How does an antibody grip a small domain where a helix, a strand and loops lie side by side, mixing greasy side chains with polar and charged ones? Nonpolar surface pays to be buried, but every polar group buried with it needs a partner to replace the water it loses. That was the problem posed by this HMA domain-containing protein from Pseudomonadota. Every structure and binding outcome here was computed, and none was measured.

The target: MPTTTLVITGMQSDDCLRTVMNAIQDLPCIGYVDVSMTTGEATIEHTPMVSEGDIRAAIEGAGFPTK

The starting antibody Fv: VH: QVQLVQSGAEVKKPGSSVKVSCKASGGSVSDRNIGWVRQAPGQGLEWVGSVFAFFDKINYARKFQGRVTITADKSSNIAYMELTSLRFEDTAVYYCAREQRFRVSDSSGGGSYIIDVWGQGTTVTVSS VL: QSALTQPPSASGSPGQSVTISCTGTYNDIGDYDHVSWYQQHAGKVPKLMIFEVSLRPSGVPDRFSGSKSGNTASLTVSGLQAEDEADYYCSSTNDNTDRIVFGGGTKLTVL

Computed backbone of the complex, before any changes:
Amino acid sequence: MPTTTLVITGMQSDDCLRTVMNAIQDLPCIGYVDVSMTTGEATIEHTPMVSEGDIRAAIEGAGFPTK
Amino acid sequence: QVQLVQSGAEVKKPGSSVKVSCKASGGSVSDRNIGWVRQAPGQGLEWVGSVFAFFDKINYARKFQGRVTITADKSSNIAYMELTSLRFEDTAVYYCAREQRFRVSDSSGGGSYIIDVWGQGTTVTVSS
Amino acid sequence: QSALTQPPSASGSPGQSVTISCTGTYNDIGDYDHVSWYQQHAGKVPKLMIFEVSLRPSGVPDRFSGSKSGNTASLTVSGLQAEDEADYYCSSTNDNTDRIVFGGGTKLTVL
């Protein structure tokens, strides 16, 4: 099972979390999304059809830098 | 965007079986959980089960265990739900559904499944 | 052990707020933030309105809001409009078995 782990920065409210979750939800081929508001750590289970770059682009396109 | 298109209405006799198909476009049936939800006339939603074919993961509601088989065929991009030993109370609209699992790590538990795409529904009528 | 209880009906006038409840046990709702809400207009397929207690999918207006207190989740529809007339279902997920449970549904009437 391909899994991407990354850190999302700049999330400071439930509205930010909602925006990030919606951005990830709109990607194809996502099996599981786990996001921590406390640490910014995200774990995304997905298929090989979606890359880490696709996931980062979706989150950064929503306004949140990733590490 | 993913769309789910289901097979047409079925009229079946008690004791027989029905196999409902659900064809995906804009995505693969194997890349996400494909679930089935039914709704009897005038009643609420009832989850039947799901399959995540990429991970070979299958779950059925206890009520349907032993009578239901849920599969997905990657080559045709069609998911199926087969329900056997049909009874009059199995009369319902059967929806296929794309399920997504989410978790906020700060919450309790392992996450939730939500349904973000629904098929149009297939009416199954069990009648003598 | 789990059953999600909703009132069978609710009503309000245009512009008002209506709250629909969804009550379970601590194993269904109290310990978990896994509540979702679905809207179903007559003759239509359901639509996800709220997930993870309070999060809205893209395209759902912010006059739909969700909350939880103890074993009860709530969907609030503010600024009630005629098109909000529909059936509303809560759902929960058992995270150990991955099984989904729906509430019995609430018919919302706009007066």

Residues are numbered sequentially along each chain, not by an antibody scheme. The starting Fv had no reliable predicted pose on the target, and it served as the current lead until a candidate beat it.

## Candidate 1

With heavy-chain F102→P in CDR-H3, plus light-chain P57→G and S58→D in CDR-L2, predicted affinity decreased. Neither version docked convincingly, so contacts could not explain the drop. The swaps were discarded.

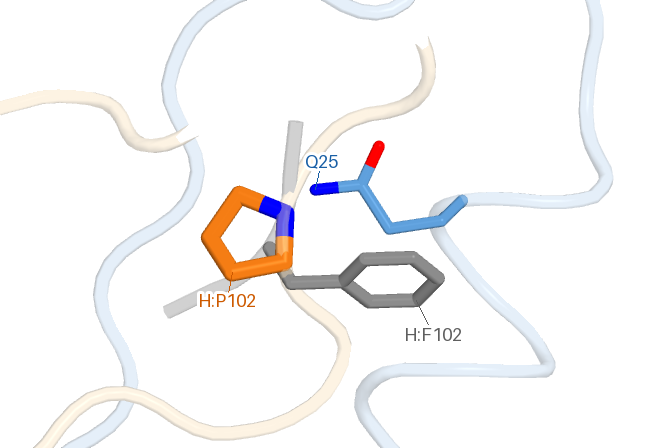
Heavy-chain F102→P near target Q25, with the old binder laid onto the new pose; in close-ups the old side chain is gray, the new one orange and the target's residues blue. Only one of the repeated predictions is pictured each time, with dashes for its possible hydrogen bonds; the description keeps to bonds found in a majority of the models.

## Candidate 2

Light-chain R56→Y, in CDR-L2, left predicted affinity about the same. Trading a positive charge for an aromatic ring still gave no dependable pose, and the starting Fv remained the current lead.

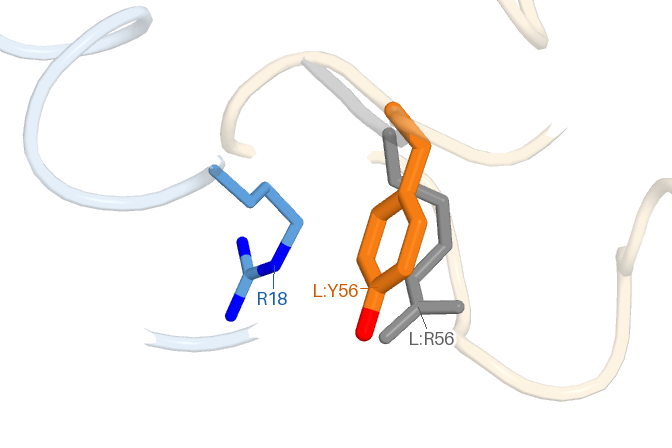
Light-chain R56→Y beside target R18.

## Candidate 3

Heavy-chain R32→E reversed a charge in CDR-H1, and predicted affinity increased sharply. A well-defined complex appeared, with the glutamate resting against target P28 and hydrogen bonding to the backbone of target C29. That loop may suit a shorter hydrogen-bond acceptor better than a long cation, though there was no earlier pose to compare. This became the current lead.

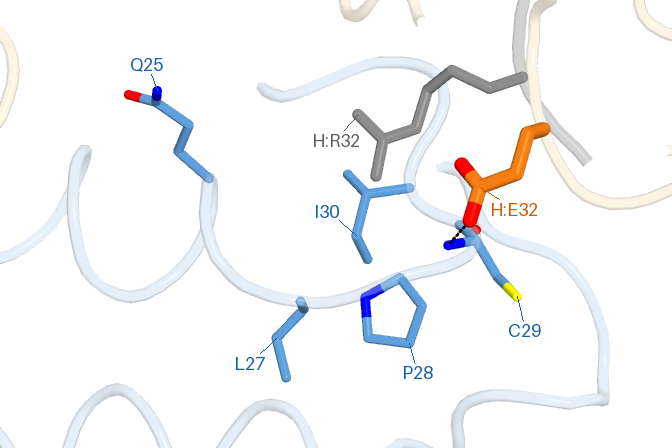
Heavy-chain R32→E with target Q25 and L27 through I30.

## Candidate 4

Predicted affinity was lower after heavy-chain R103→S, in CDR-H3. The arginine's backbone had paired with target V33 and V35, like a neighboring β-strand, while its side chain formed a salt bridge with target D34. Serine preserved the pairing but offered the aspartate only a neutral hydrogen bond. The missing charge probably mattered, and arginine stayed.

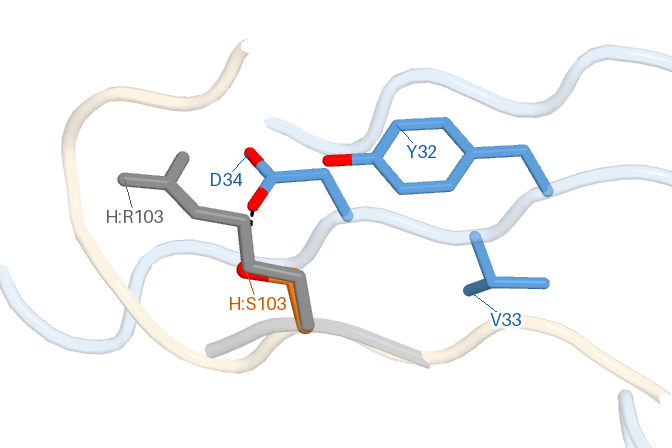
Heavy-chain R103→S against target Y32, V33 and D34.

## Candidate 5

The framework swap light-chain F51→I made the modelled interface deteriorate badly. Both side chains touched M21 on the target helix. With isoleucine, however, heavy-chain F102 lost target I24 and Q25, and heavy-chain I114 also lost Q25. The flat ring perhaps braced CDR-H3 against the helix in a way that a smaller, branched side chain could not. It was retained.

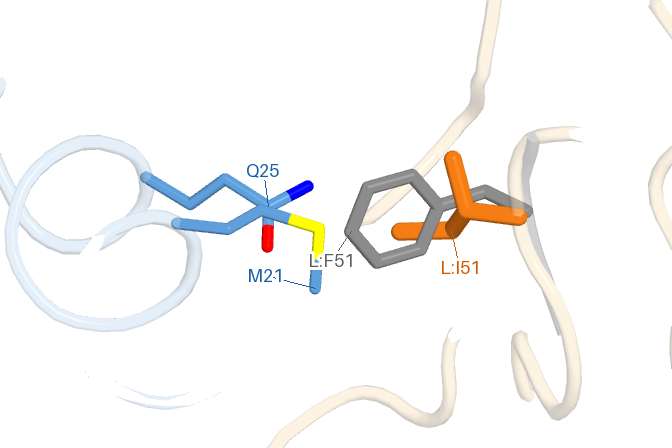
Light-chain F51→I near target M21 and Q25.

## Candidate 6

Three heavy-chain tyrosines came in together, F55→Y, S105→Y and D116→Y, and predicted affinity decreased. In CDR-H2, Y55 added a hydrogen bond to the backbone of target H46. In CDR-H3, Y105 reached target D14 but gave up the serine's bonds to target D34 and V35, while Y116 only grazed target Q25, to which the aspartate had bonded. Those losses plausibly outweighed the gains, though no single swap could be blamed. None was kept.

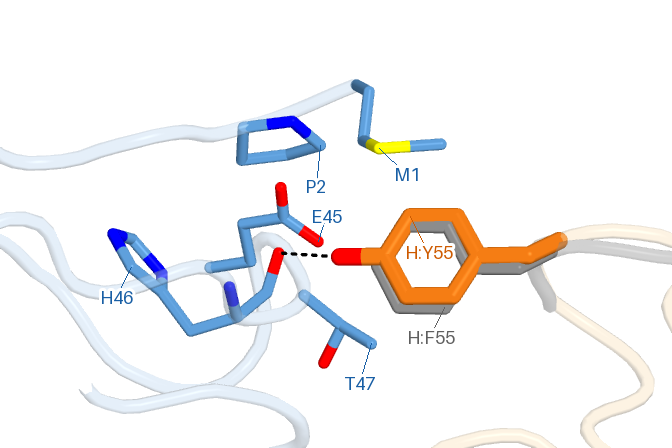
Heavy-chain F55→Y with target M1, P2, E45, H46 and T47.

## Candidate 7

A candidate combining heavy-chain F102→N and D116→L with light-chain R56→K was expected to be a weaker binder. F102 had lain across target M21, I24, Q25 and V33; asparagine kept only M21 and a hydrogen bond to Q25. L116 touched that glutamine without bonding to it, and K56 avoided the arginine's close approach to positively charged target R18. Poorer coverage of the largely nonpolar patch was one possible cause. The current lead stood.

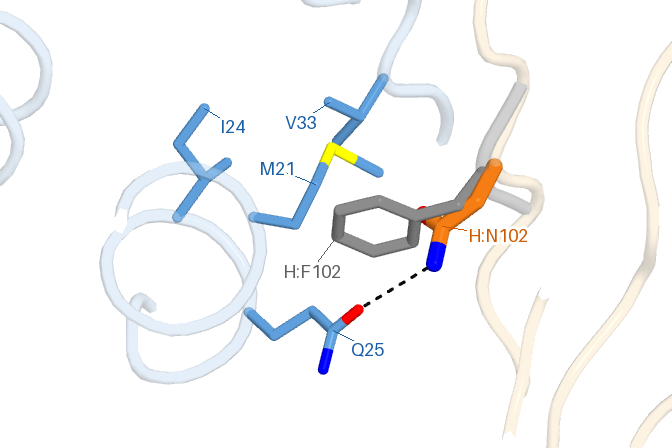
Heavy-chain F102→N among target M21, I24, Q25 and V33.

## Candidate 8

With heavy-chain Q100→R, in CDR-H3, predicted affinity was much higher. Glutamine had simply leaned on target I30. Arginine kept that contact and hydrogen bonded to the backbone of target Q25, L27 and I30, while heavy-chain R98 let go of the first two. The end of a helix exposes carbonyl oxygens, and a positive guanidinium group can donate to several at once, which likely explained the gain. This became the current lead.

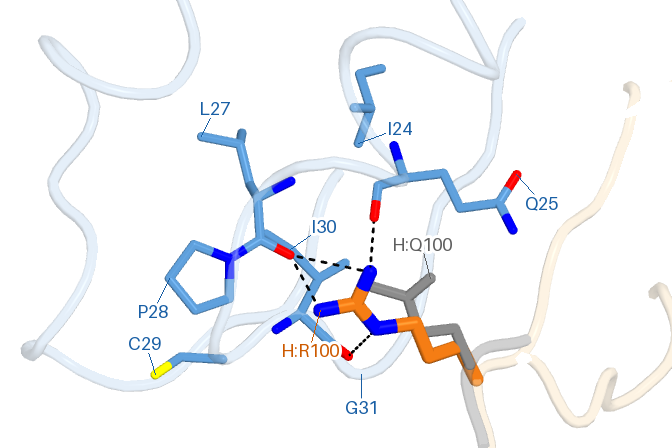
Heavy-chain Q100→R beside target I24, Q25 and L27 through G31.

## Candidate 9

Predicted affinity decreased steeply with heavy-chain R100→M. Methionine packed against target Q25 and I30, but its side chain had no hydrogen bonds to donate. Heavy-chain R98 returned to the target backbone, and heavy-chain D106 lost its bonds to target S36, M37 and T38. A long, flexible chain was apparently not enough, so the swap was dropped.

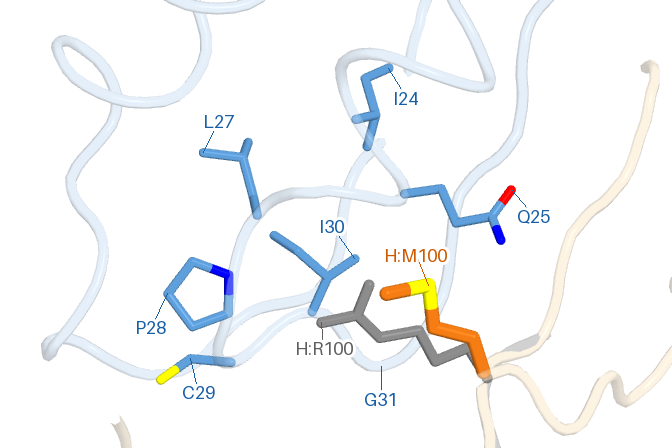
Heavy-chain R100→M beside target I24, Q25 and L27 through G31.

## Candidate 10

Heavy-chain S107→R, further along CDR-H3, made no appreciable difference to predicted affinity. Serine had lacked a steady partner, whereas arginine formed a salt bridge with target D14. An ion pair at the rim may barely repay the cost of shedding water and fixing a flexible side chain. Serine stayed.

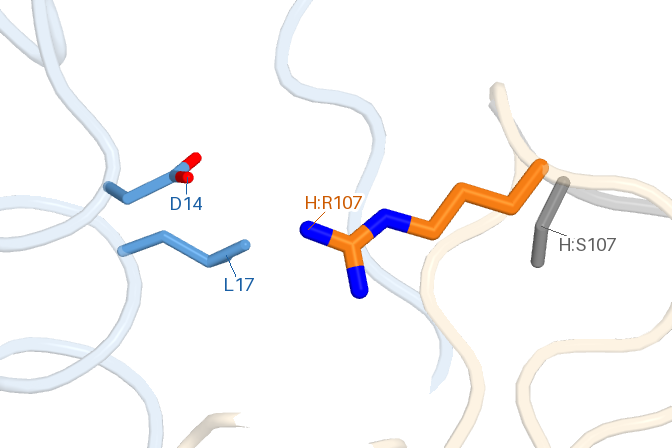
Heavy-chain S107→R near target D14 and L17.

## Candidate 11

The modelled interface deteriorated with heavy-chain R100→Y. The ring lay against target Q25, G31 and V33, but the arginine's bonds to the target backbone vanished, and heavy-chain D106 again lost target S36 and M37. As with methionine, packing seemed a poor substitute for a charged donor. The current lead was unchanged.

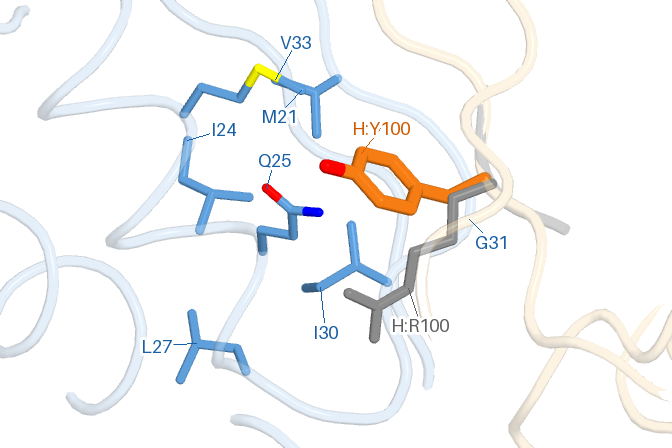
Heavy-chain R100→Y with target M21, I24, Q25, L27, I30, G31 and V33.

## Candidate 12

Heavy-chain N33→E, F102→Y and I115→L arrived together, and predicted affinity increased. Tyrosine covered target M21, Q25 and V33 just as phenylalanine had, while heavy-chain positions 33 and 115 made no lasting target contact before or after. Heavy-chain R98 regained the backbone of target Q25, but contacts elsewhere were lost, leaving the gain without a clear explanation. All three swaps entered the current lead.

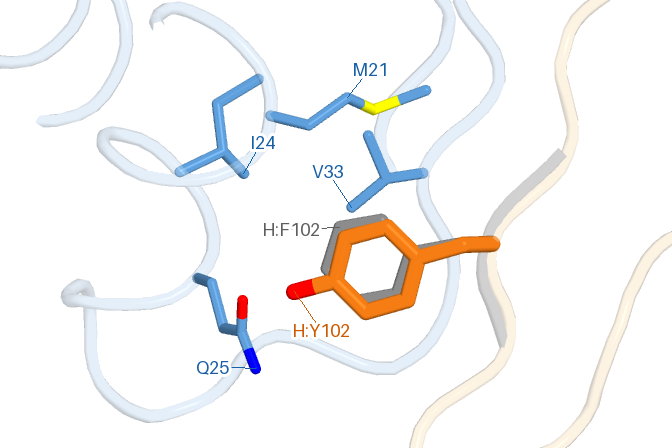
Heavy-chain F102→Y among target M21, I24, Q25 and V33.

## Candidate 13

Predicted affinity held steady with heavy-chain G110→Y, in CDR-H3. Glycine had just brushed target Y32, and the new ring found no stable partner, so it presumably buried little target surface. It was not carried forward.

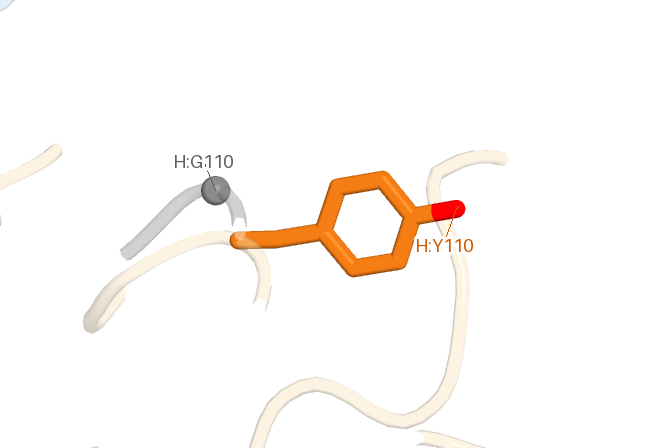
Heavy-chain G110→Y, with no target residue close enough to draw.

## Candidate 14

Heavy-chain Y102→F and S105→R, together with light-chain S58→N, left the modelled interface about as good as before. Phenylalanine touched the same residues as tyrosine, hinting that the hydroxyl was dispensable. R105 kept the backbone pairing with target V35, trading contacts with target D34 and S36 for a salt bridge to D14 and packing on L17. N58 added a hydrogen bond to target N22. Gains and losses may have cancelled, and the current lead stood.

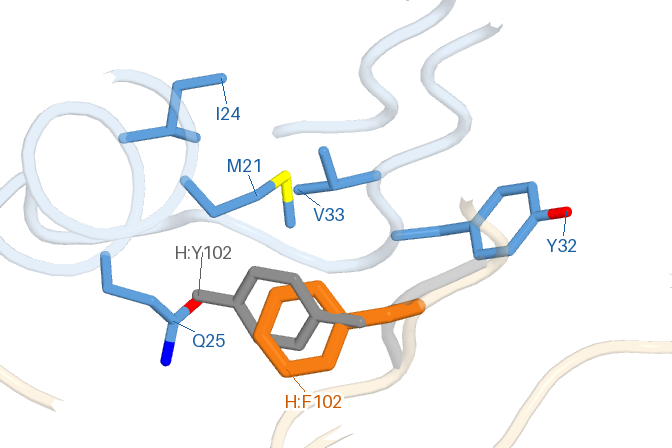
Heavy-chain Y102→F with target M21, I24, Q25, Y32 and V33.

## Candidate 15

Carrying heavy-chain D31→E, E32→W and S105→P, this candidate was expected to be a far weaker binder. The complex no longer had a reliable pose. D31 had touched target C29, T47 and M49, E32 had bonded to the C29 backbone, and S105 had paired with target V35. Proline lacks a backbone NH and could have broken that pairing, but either CDR-H1 swap might also have been responsible. All were discarded.

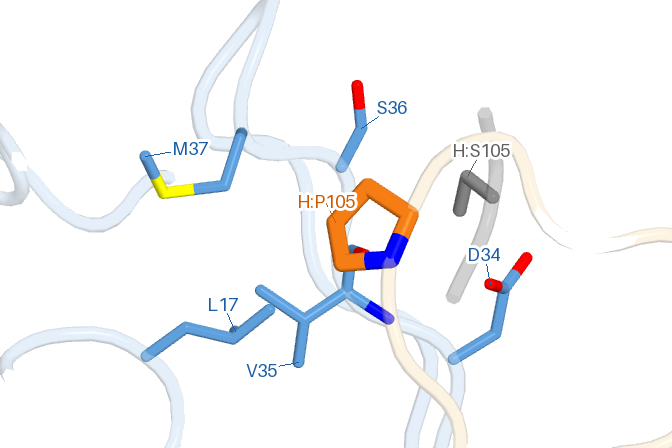
Heavy-chain S105→P near target L17 and D34 through M37.

## Candidate 16

Predicted affinity was far lower with heavy-chain R98→E, R103→A and S105→A. Both alanines maintained the backbone pairing, but the salt bridge and the serine's side-chain bond to target D34 disappeared. E98 lost the arginine's hold on the backbone of target Q25. The individual costs could not be separated, but strand pairing alone seemed insufficient, and these swaps were rejected.

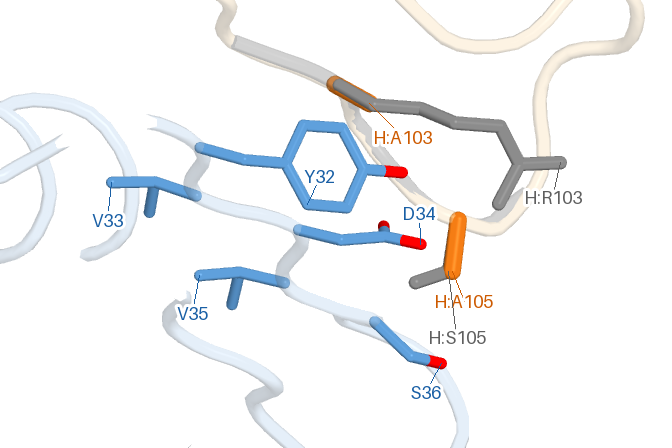
Heavy-chain R103→A and S105→A along target Y32 through S36.

## What the predictions favored

The best design was candidate 12, with heavy-chain R32→E, N33→E, Q100→R, F102→Y and I115→L. It had a confidently modelled interface and was expected to be a far stronger binder than the start.

Its sequence: VH: QVQLVQSGAEVKKPGSSVKVSCKASGGSVSDEEIGWVRQAPGQGLEWVGSVFAFFDKINYARKFQGRVTITADKSSNIAYMELTSLRFEDTAVYYCARERRYRVSDSSGGGSYILDVWGQGTTVTVSS VL: QSALTQPPSASGSPGQSVTISCTGTYNDIGDYDHVSWYQQHAGKVPKLMIFEVSLRPSGVPDRFSGSKSGNTASLTVSGLQAEDEADYYCSSTNDNTDRIVFGGGTKLTVL

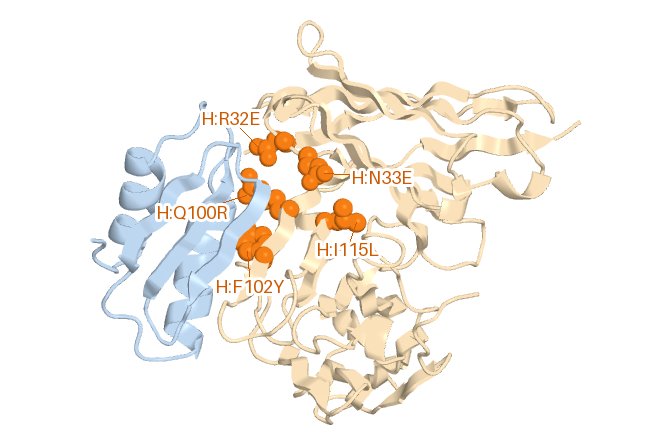
The whole final complex, with the target pale blue, the binder pale orange and side chains that differ from the start as orange spheres.

The predictions favored a CDR-H3 whose backbone, at heavy-chain positions 101, 103 and 105, paired with the target strand from G31 to V35. Around that pairing, they favored arginine at heavy-chain 100 for the target backbone at Q25, L27 and I30, and arginine at heavy-chain 103 for target D34. Glutamate suited heavy-chain 32 beside the target's C29 loop, and phenylalanine suited light-chain 51 against target M21.

Less certainly, since the evidence came from combined swaps, they favored an aromatic ring at heavy-chain 102 over target M21, Q25 and V33, and a residue at heavy-chain 105 that preserved the pairing. Extra charge at heavy-chain 107 or bulk at 110 brought no predicted benefit. The swaps to avoid were those that took the charge from heavy-chain 100 or 103 or the ring from light-chain 51, and probably those that put proline into the paired stretch of CDR-H3.